# Heavy- and light-chain substitutions in an antibody Fv against an LSM domain-containing protein

A lysine was the most distinctive residue of this site. It stood on a strand at the head of a tyrosine-leucine-tyrosine run, a positive charge beside a largely greasy, aromatic surface. A nearby helix supplied another tyrosine and leucine, and a loop added a leucine and a proline. The target was an LSM domain-containing protein from Acidobacteriota, and the binder was an antibody Fv.

Target sequence: MSNEAKYLRLLADNKTTIVVHLNGGEEFRGYIEYYDKRFIRLTRRGQPNLFIFKHDIKYLYEESNLPERQTA

Starting design, heavy and light chains: VH: QVQLQQSGDDLVKPGASVKLSCKASGYNSLLVFFDWIKQRPGQGLEWIGRIFELFENQYYNEIFKGKATLTVDISSSTAYIQLSSLSSEDSAVYFCARAAAAGQYMEYWGQGTSVTVSS VL: DIQMTQSPASLSASVGETVTITCRTSGDISSLLAWYQQKQGKSPQLLVYNAKNLGDGVPSRFSGSGSVTQYTLKISSLQPEDFGNYYCQHYYRDPFTFGGGTKVEIK

Predicted starting complex, target first:
Amino acid sequence: MSNEAKYLRLLADNKTTIVVHLNGGEEFRGYIEYYDKRFIRLTRRGQPNLFIFKHDIKYLYEESNLPERQTA
Amino acid sequence: QVQLQQSGDDLVKPGASVKLSCKASGYNSLLVFFDWIKQRPGQGLEWIGRIFELFENQYYNEIFKGKATLTVDISSSTAYIQLSSLSSEDSAVYFCARAAAAGQYMEYWGQGTSVTVSS
Amino acid sequence: DIQMTQSPASLSASVGETVTITCRTSGDISSLLAWYQQKQGKSPQLLVYNAKNLGDGVPSRFSGSGSVTQYTLKISSLQPEDFGNYYCQHYYRDPFTFGGGTKVEIK
Repeated sequence: MSNEAKYLRLLADNKTTIVVHLNGGEEFRGYIEYYDKRFIRLTRRGQPNLFIFKHDIKYLYEESNLPERQTA
Repeated sequence: QVQLQQSGDDLVKPGASVKLSCKASGYNSLLVFFDWIKQRPGQGLEWIGRIFELFENQYYNEIFKGKATLTVDISSSTAYIQLSSLSSEDSAVYFCARAAAAGQYMEYWGQGTSVTVSS
Repeated sequence: DIQMTQSPASLSASVGETVTITCRTSGDISSLLAWYQQKQGKSPQLLVYNAKNLGDGVPSRFSGSGSVTQYTLKISSLQPEDFGNYYCQHYYRDPFTFGGGTKVEIK
């Protein structure tokens, strides 16, 4: 199992809340329901679940890891 | 503490290709980019592009598309830049860089690799 | 692309003086701007991130300010080790362009 697959499995098993930042600037919050080589499925509280292709994800972070973002 | 160790300097012929490496150590996160920056002798810094380690997605400055190809070996946390069809304009120092976490600024820098294109 | 106009291109100052370097952007970058120092023959080093936050171990005589399209790096009480080149960079959207640089020479 690749390091990518091991990490995604850990996120899915623990239902770790992540923030996904897309190439178009959109952000979505949720946890990974499942994934394959091309996409993730993000489950969101009180909103539709999303099918997100990995190549559309610019970056992501775990919600508990407070990123250094400018609050302008 | 993150350290970025770049490969040794290269002297290459015009028209050839070269592949430079940048190994990250002291680092556990797959959630950051490797960035590559070009600096020609006596000149400023020029952003080439970046690659997100987890998914290996590449983002290029348009002027380097076709010149530079970014890859990463996620198992060894090593990033690569391949420069093709080398000419004298490609003679430069090439730096790799990385943020500490999800930030997008470049907190850690490699020592640079000098590429000299001559016949 | 967001263009970065850095000024001055060079300056010369005595130890103990205060200098100011300016970076203007062609569009709002929401303070997603860093300042780097590069000494002759060395790699760049982070000074300031997100316009105003000092990097780890950076002396307090360095300060960043600004917003929207105008950003400033201030060096108070210049020291001999401060000579070198200074670059701004935005990371608002690709490409993450650098300013043209400012050479600081110490008399």

The structures and outcomes below are all computed, not measured; they are plausible model predictions that no experiment has confirmed. Residues are numbered sequentially along each chain. Each mutant was compared with the working design, the best found so far, and replaced it only if it scored higher.

In the starting design, heavy-chain Phe33, Phe52 and Gln104 packed on target Tyr59, while light-chain Asp94 formed a salt bridge with target Lys58.

## Heavy-chain Leu31 to Phe, light-chain Asn50 to Asp

Heavy-chain Leu31, in CDR-H1, packed on target Tyr7, Leu60 and Tyr61. Light-chain Asn50, in CDR-L2, made only slight contact with target Glu68 and Arg69. The double mutant scored far below the starting design, which remained the working design. Neither new side chain was placed with confidence, so no new contacts can be described. Phenylalanine's greater bulk may have suited the leucine's place poorly, but the two substitutions were not separated.

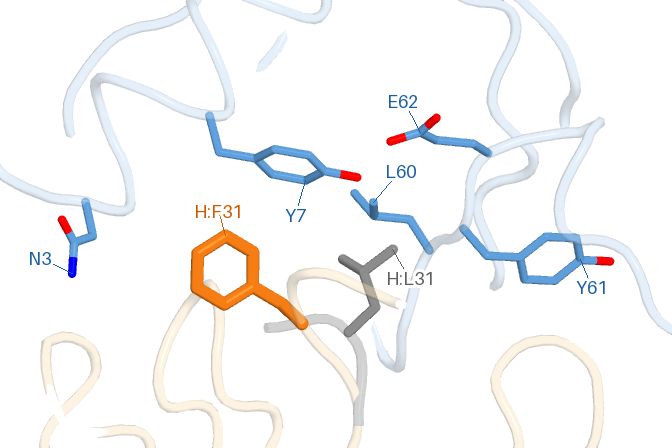
Close-up of heavy-chain Leu31 to Phe, with the old side chain in gray, the new one in orange and target residues including Tyr7, Leu60 and Tyr61 in blue. Only one of the repeated predictions is pictured each time, with dashes for its possible hydrogen bonds; a bond that most other predictions lack is treated as absent in the text.

## Heavy-chain Asn57 to Leu, light-chain Lys52 to Arg

The side chain of heavy-chain Asn57, in CDR-H2, hydrogen-bonded to the backbone of target Lys54 and Ile57. Light-chain Lys52, in CDR-L2, had no steady target contact. The calculation strongly disfavored this pair, and the working design was unchanged. The model gave no reliable placement for either new residue. A likely contributor was leucine's inability to form the side-chain hydrogen bonds that asparagine had made.

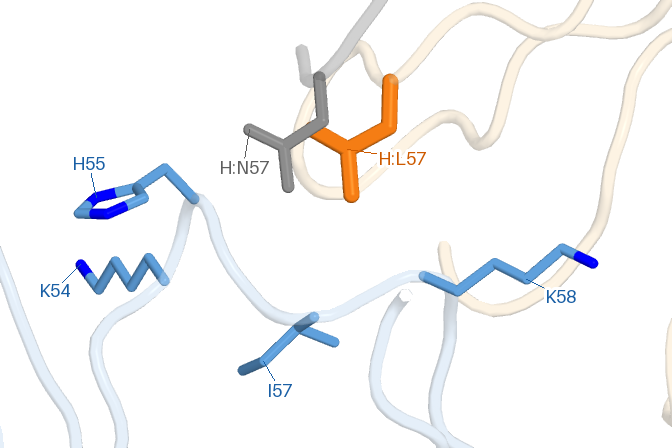
Close-up of heavy-chain Asn57 to Leu beside target Lys54, Ile57 and Lys58.

## Heavy-chain Gly103 to Arg, light-chain Tyr49 to Phe

Heavy-chain Gly103, in CDR-H3, had no steady contact with the target. Light-chain Tyr49, a framework residue, packed on target Glu68. Predicted affinity rose by a large margin, and both substitutions entered the working design. Arg103 now packed on target Pro67, whereas Phe49 lost the contact with Glu68. Heavy-chain Phe52 and Leu54 also gained packing on target Leu60. The long arginine probably helped by reaching a surface that glycine, without a side chain, could not, though the pair was tested only together.

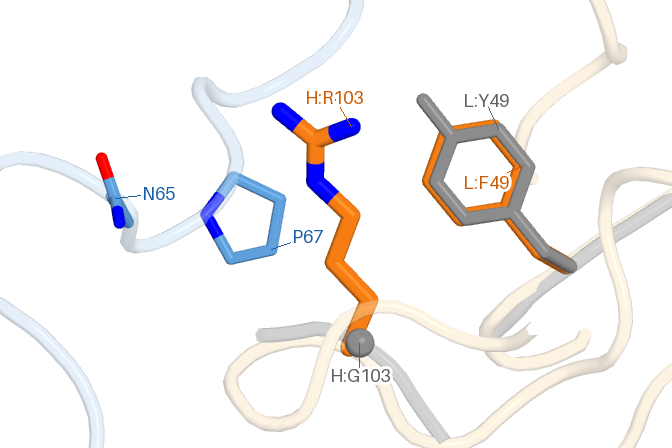
Close-up of heavy-chain Gly103 to Arg and light-chain Tyr49 to Phe near target Asn65 and Pro67, with the earlier binder laid onto the mutant's pose.

## Heavy-chain Ser29 to Tyr, light-chain Asp94 to Pro

Heavy-chain Ser29, in CDR-H1, hydrogen-bonded to target Tyr7, and light-chain Asp94, in CDR-L3, held its salt bridge with target Lys58. The mutant was expected to reduce affinity greatly and was not carried forward. Tyr29 made only slight contact with target Tyr7 and Glu62, Pro94 had no steady contact, and heavy-chain Leu54 lost its packing on target Leu60. Proline carries no charge to pair with the lysine, which may explain part of the fall.

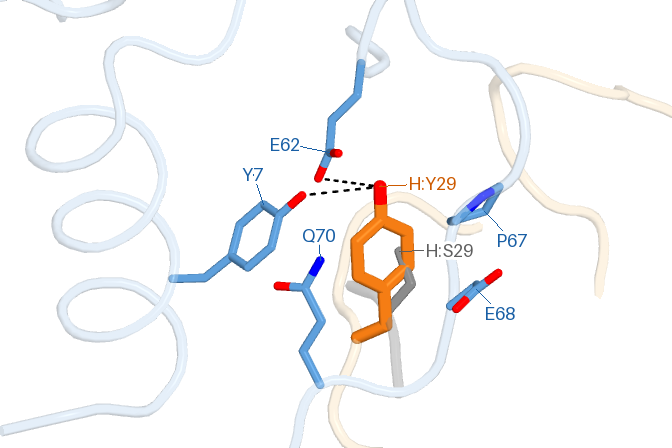
Close-up of heavy-chain Ser29 to Tyr, with target Tyr7, Glu62 and Pro67 among the residues drawn.

## Light-chain Leu54 to Val, light-chain Asp94 to Glu

Light-chain Leu54, in CDR-L2, lightly touched target Gln70. Asp94 again paired with target Lys58. This mutant was favored by the calculation, by a clear but not large margin, and became the working design. Val54 kept the light touch on Gln70 and Glu94 kept the salt bridge, while heavy-chain Leu30 lost its packing on target Asn3. These contacts do not explain the gain.

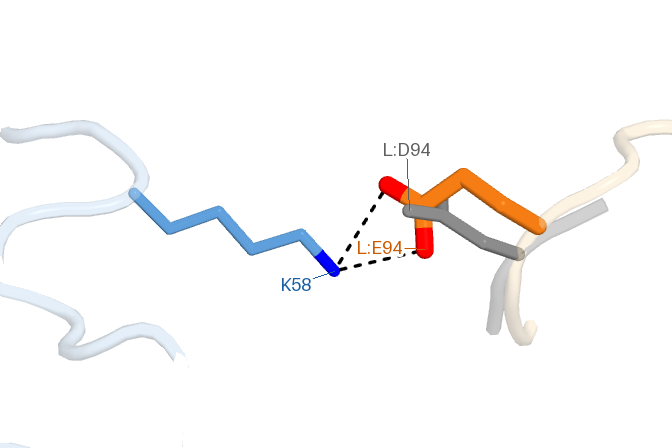
Close-up of light-chain Asp94 to Glu beside target Lys58.

## Heavy-chain Leu30 to Gly, heavy-chain Phe55 to Ile

Heavy-chain Leu30, in CDR-H1, packed on target Tyr7. Heavy-chain Phe55, in CDR-H2, packed on target Glu4, Leu8, Lys54, Ile57 and Leu60. Predicted affinity fell steeply, leaving the working design as it was. Neither replacement could be positioned reliably. Both substitutions removed hydrophobic surface, a plausible shared cause, but their separate effects are unknown.

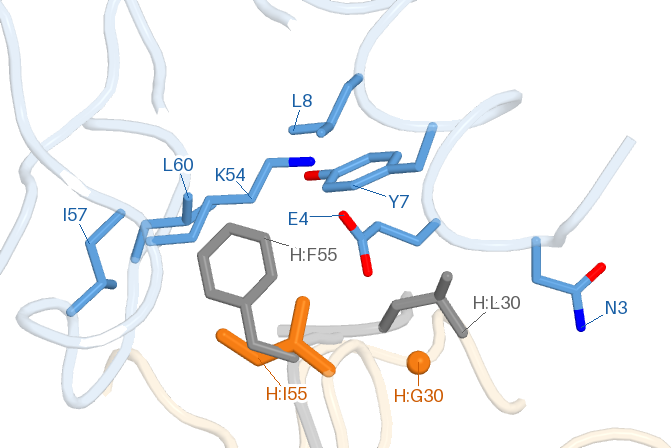
Close-up of heavy-chain Leu30 to Gly and Phe55 to Ile, with target Tyr7, Leu8, Ile57 and Leu60 among the residues drawn.

## Heavy-chain Leu31 to Thr, heavy-chain Ala101 to Val

Leu31 packed on target Tyr7, Leu60 and Tyr61, and heavy-chain Ala101, in CDR-H3, packed on target Tyr59. The mutant scored far below the working design, which was retained. Thr31 still met Tyr7 and Leu60 but not Tyr61; Val101 met both Tyr59 and Tyr61. Elsewhere, Leu30 regained target Asn3, but the Ser29 hydrogen bond to Tyr7, the Phe52 packing on Leu60 and the Asn57 hydrogen bond to the backbone of Lys58 were lost. Threonine's smaller, more polar side chain may have weakened the packing.

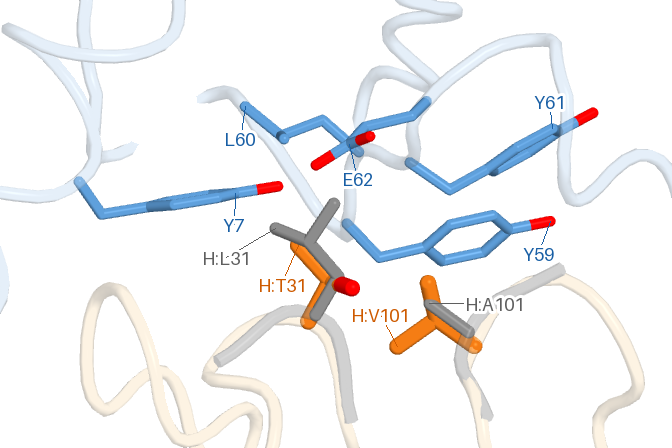
Close-up of heavy-chain Leu31 to Thr and Ala101 to Val around target Tyr7, Tyr59, Leu60 and Tyr61.

## Heavy-chain Gln58 to Pro, light-chain Phe49 to Tyr

Heavy-chain Gln58, in CDR-H2, and light-chain Phe49 both lacked steady target contacts. The second substitution restored the starting residue at position 49. Together they were expected to enhance affinity, by a clear margin, and both were carried forward. Neither Pro58 nor Tyr49 gained a steady contact, and Ala101 lost its packing on target Tyr59. The contacts therefore leave the improvement unexplained.

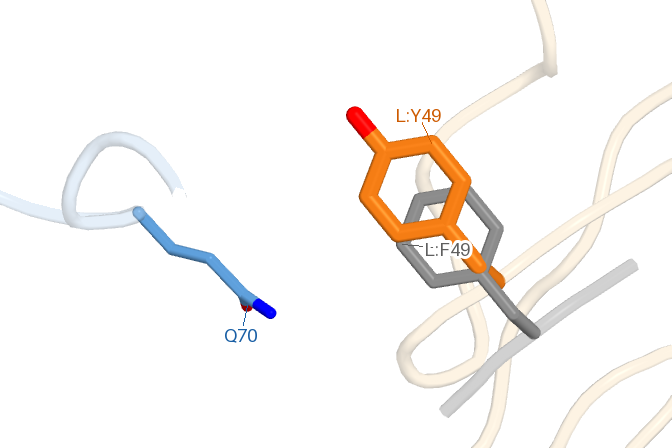
Close-up of light-chain Phe49 to Tyr near target Gln70.

## Heavy-chain Ser29 to Lys, heavy-chain Tyr59 to Phe

Ser29 hydrogen-bonded to target Tyr7. Heavy-chain Tyr59, in CDR-H2, hydrogen-bonded to target Asn23 and to the backbone of target Lys58, and also packed on Lys58. The calculation disfavored the mutant by a wide margin, so the working design stood. Phe59 kept the packing but neither hydrogen bond, and Lys29 found no steady contact. Asn57 also lost its bond to the Lys58 backbone, and heavy-chain Ile74 its packing on target Asn3, although Ala101 regained target Tyr59. The missing tyrosine hydroxyl probably contributed.

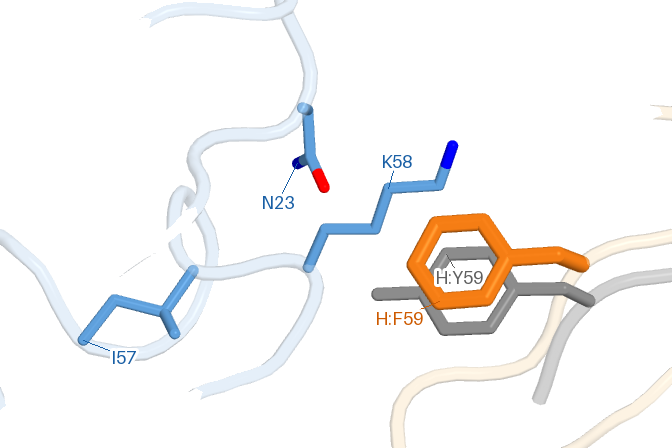
Close-up of heavy-chain Tyr59 to Phe beside target Asn23, Ile57 and Lys58.

## Heavy-chain Asn57 to Tyr, light-chain Asn53 to Thr

The Asn57 side chain now hydrogen-bonded to the backbone of target Ile57 and Lys58. Light-chain Asn53, in CDR-L2, lightly touched target Gln70. The mutant scored below the working design, clearly though not drastically, and was set aside. Tyr57 packed on target Lys54 and hydrogen-bonded to its backbone; Thr53 had no steady contact, and heavy-chain Tyr59 lost its bond to target Asn23. Tyrosine can still hydrogen-bond, but its bulk may have disturbed the asparagine's arrangement.

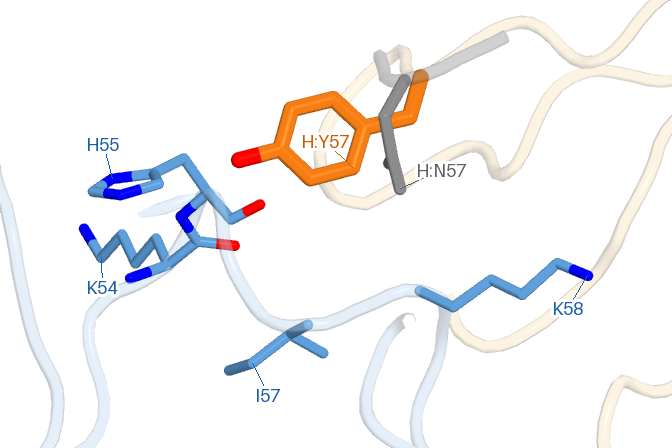
Close-up of heavy-chain Asn57 to Tyr beside target Lys54, Ile57 and Lys58.

## Heavy-chain Leu54 to Phe, heavy-chain Phe55 to Leu

Heavy-chain Leu54, in CDR-H2, packed on target Glu4, Tyr7 and Leu60. Its neighbor Phe55 packed on target Glu4, Lys54, Ile57 and Leu60. Exchanging the two residue types was expected to reduce affinity greatly, and the working design was kept. Phe54 packed on Glu4, Tyr7 and Leu8, but Leu55 retained only Ile57. The Ser29 hydrogen bond and the Leu30 packing, both to target Tyr7, also disappeared. The smaller leucine at position 55 probably covered too little of the surface.

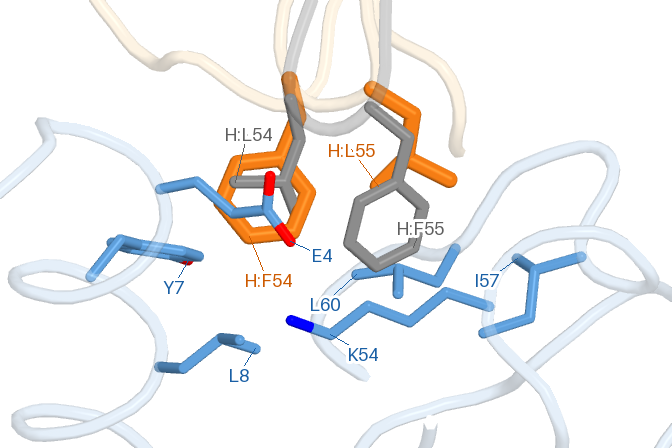
Close-up of heavy-chain Leu54 to Phe and Phe55 to Leu, with target Glu4, Tyr7, Ile57 and Leu60 among the residues drawn.

## Heavy-chain Gln104 to Asn, light-chain Glu94 to Asp

Heavy-chain Gln104, in CDR-H3, made slight contact with target Tyr59, and light-chain Glu94 formed the salt bridge with target Lys58. Predicted affinity fell sharply, and neither substitution was adopted. Both contacts survived in kind. Around them, Asn57 and Tyr59 exchanged their hydrogen bonds to the Lys58 backbone for ones to the backbone of Lys54 and Ile57 respectively, Ala101 regained Tyr59, and Ser29 lost Tyr7. Both new side chains were shorter, which may have mattered, but the contacts do not account for so large a drop.

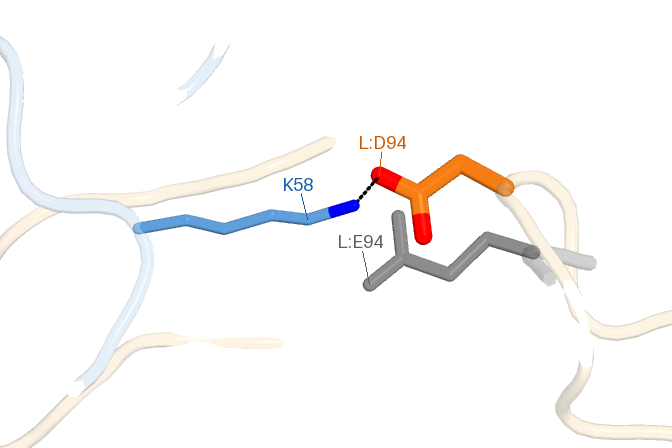
Close-up of light-chain Glu94 to Asp beside target Lys58.

## Heavy-chain Leu30 to Trp, light-chain Asn50 to Ala

Leu30 packed on target Tyr7, while light-chain Asn50 lightly touched target Pro67 and Gln70. The mutant scored far below the working design, which again stayed in place. Trp30 packed on both Asn3 and Tyr7, but Ala50 had no steady contact. Ala101 gained Tyr59, whereas Ser29 lost its hydrogen bond to Tyr7 and heavy-chain Ala102 its packing on target Leu66. Tryptophan's bulk may have gained local contact at its neighbors' expense.

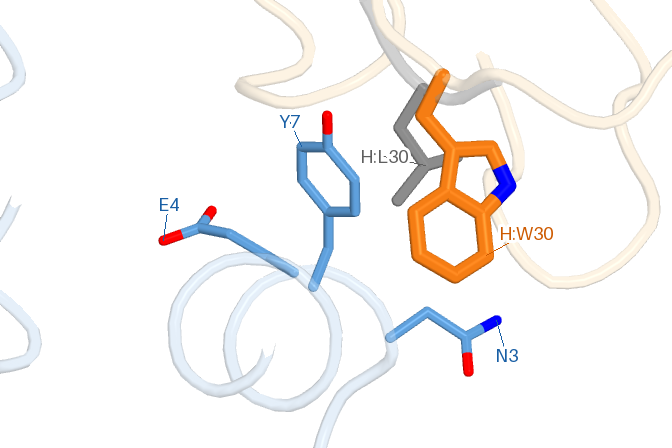
Close-up of heavy-chain Leu30 to Trp beside target Asn3, Glu4 and Tyr7.

## Heavy-chain Phe55 to His, heavy-chain Ala101 to Leu

Phe55 packed on target Glu4, Lys54, Ile57 and Leu60, and Ala101 made slight contact with target Tyr59, Leu60 and Tyr61. This pair was heavily disfavored by the calculation and was not carried forward. The model could not settle either new side chain. Histidine is aromatic but more polar than phenylalanine, a possible handicap against Ile57 and Leu60; the larger residue at position 101 may also have contributed.

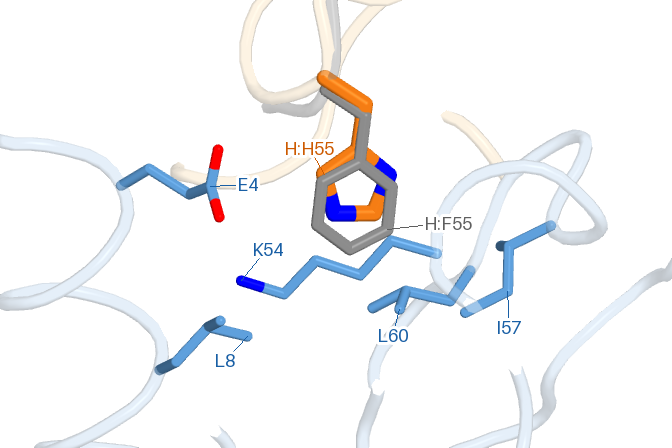
Close-up of heavy-chain Phe55 to His near target Glu4, Lys54, Ile57 and Leu60, with the mutant laid onto the earlier design's pose.

## Heavy-chain Leu31 to Arg, heavy-chain Phe33 to Trp

Leu31 packed on target Tyr7, Leu60 and Tyr61, and heavy-chain Phe33, in CDR-H1, packed on target Tyr59. The mutant was expected to reduce affinity by a large margin, so the working design did not change. Neither new residue had a dependable placement. Arginine's charge was probably a poor match for the greasy contacts leucine had made, although the tryptophan's share is unknown.

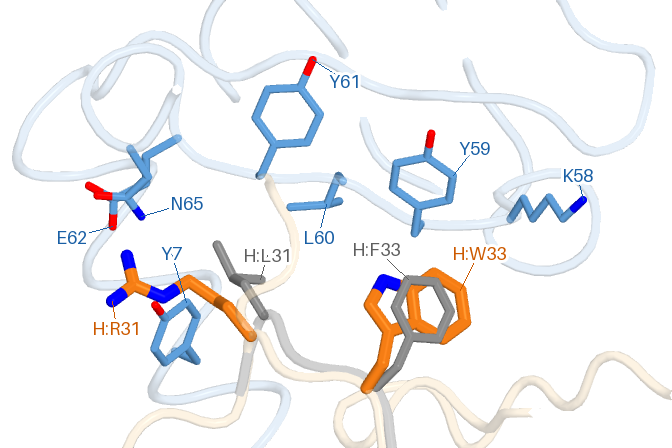
Close-up of heavy-chain Leu31 to Arg and Phe33 to Trp near target Tyr7, Tyr59, Leu60 and Tyr61, with the mutant laid onto the earlier design's pose.

## The final design

The best design overall was the one reached with heavy-chain Gln58 to Pro and light-chain Phe49 to Tyr. It differed from the start by heavy-chain Pro58 and Arg103 and light-chain Val54 and Glu94, and it scored far above it.

Final design, heavy and light chains: VH: QVQLQQSGDDLVKPGASVKLSCKASGYNSLLVFFDWIKQRPGQGLEWIGRIFELFENPYYNEIFKGKATLTVDISSSTAYIQLSSLSSEDSAVYFCARAAAARQYMEYWGQGTSVTVSS VL: DIQMTQSPASLSASVGETVTITCRTSGDISSLLAWYQQKQGKSPQLLVYNAKNVGDGVPSRFSGSGSVTQYTLKISSLQPEDFGNYYCQHYYREPFTFGGGTKVEIK

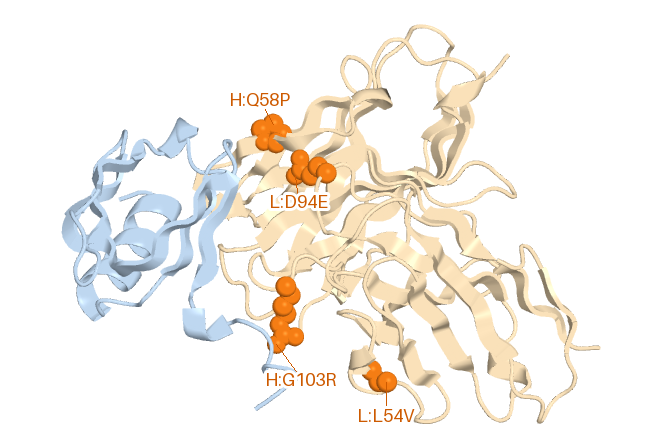
The whole final complex, with the target in pale blue, the binder in pale orange and the side chains that differ from the start as orange spheres.

## What this target wants from a binder

The predictions favored a hydrophobic heavy-chain core against target Tyr7, Tyr59 and Leu60. Position 55 appeared to need phenylalanine: isoleucine, leucine and histidine all accompanied large falls. Leucine was favored at position 31 over phenylalanine, threonine and arginine, and at position 30 over glycine and tryptophan. Leu54 and Phe33 were also best left alone, though each was tested only once. Every one of these changes came with a partner, so the evidence is suggestive.

Around this core, polar side chains had specific roles. Asn57 was favored over leucine and tyrosine, Tyr59 over phenylalanine, and Ser29 over tyrosine and lysine. On the light chain, position 94 called for an acidic residue facing target Lys58, with glutamate preferred to aspartate in both paired comparisons.

At the edge, Arg103 offered useful reach to target Pro67. The benefits of Pro58 and Val54 remained unexplained by contacts. The predictions advised against trimming or enlarging the core side chains, placing charge at position 31, removing the acid at position 94, or enlarging Ala101, where both valine and leucine accompanied losses.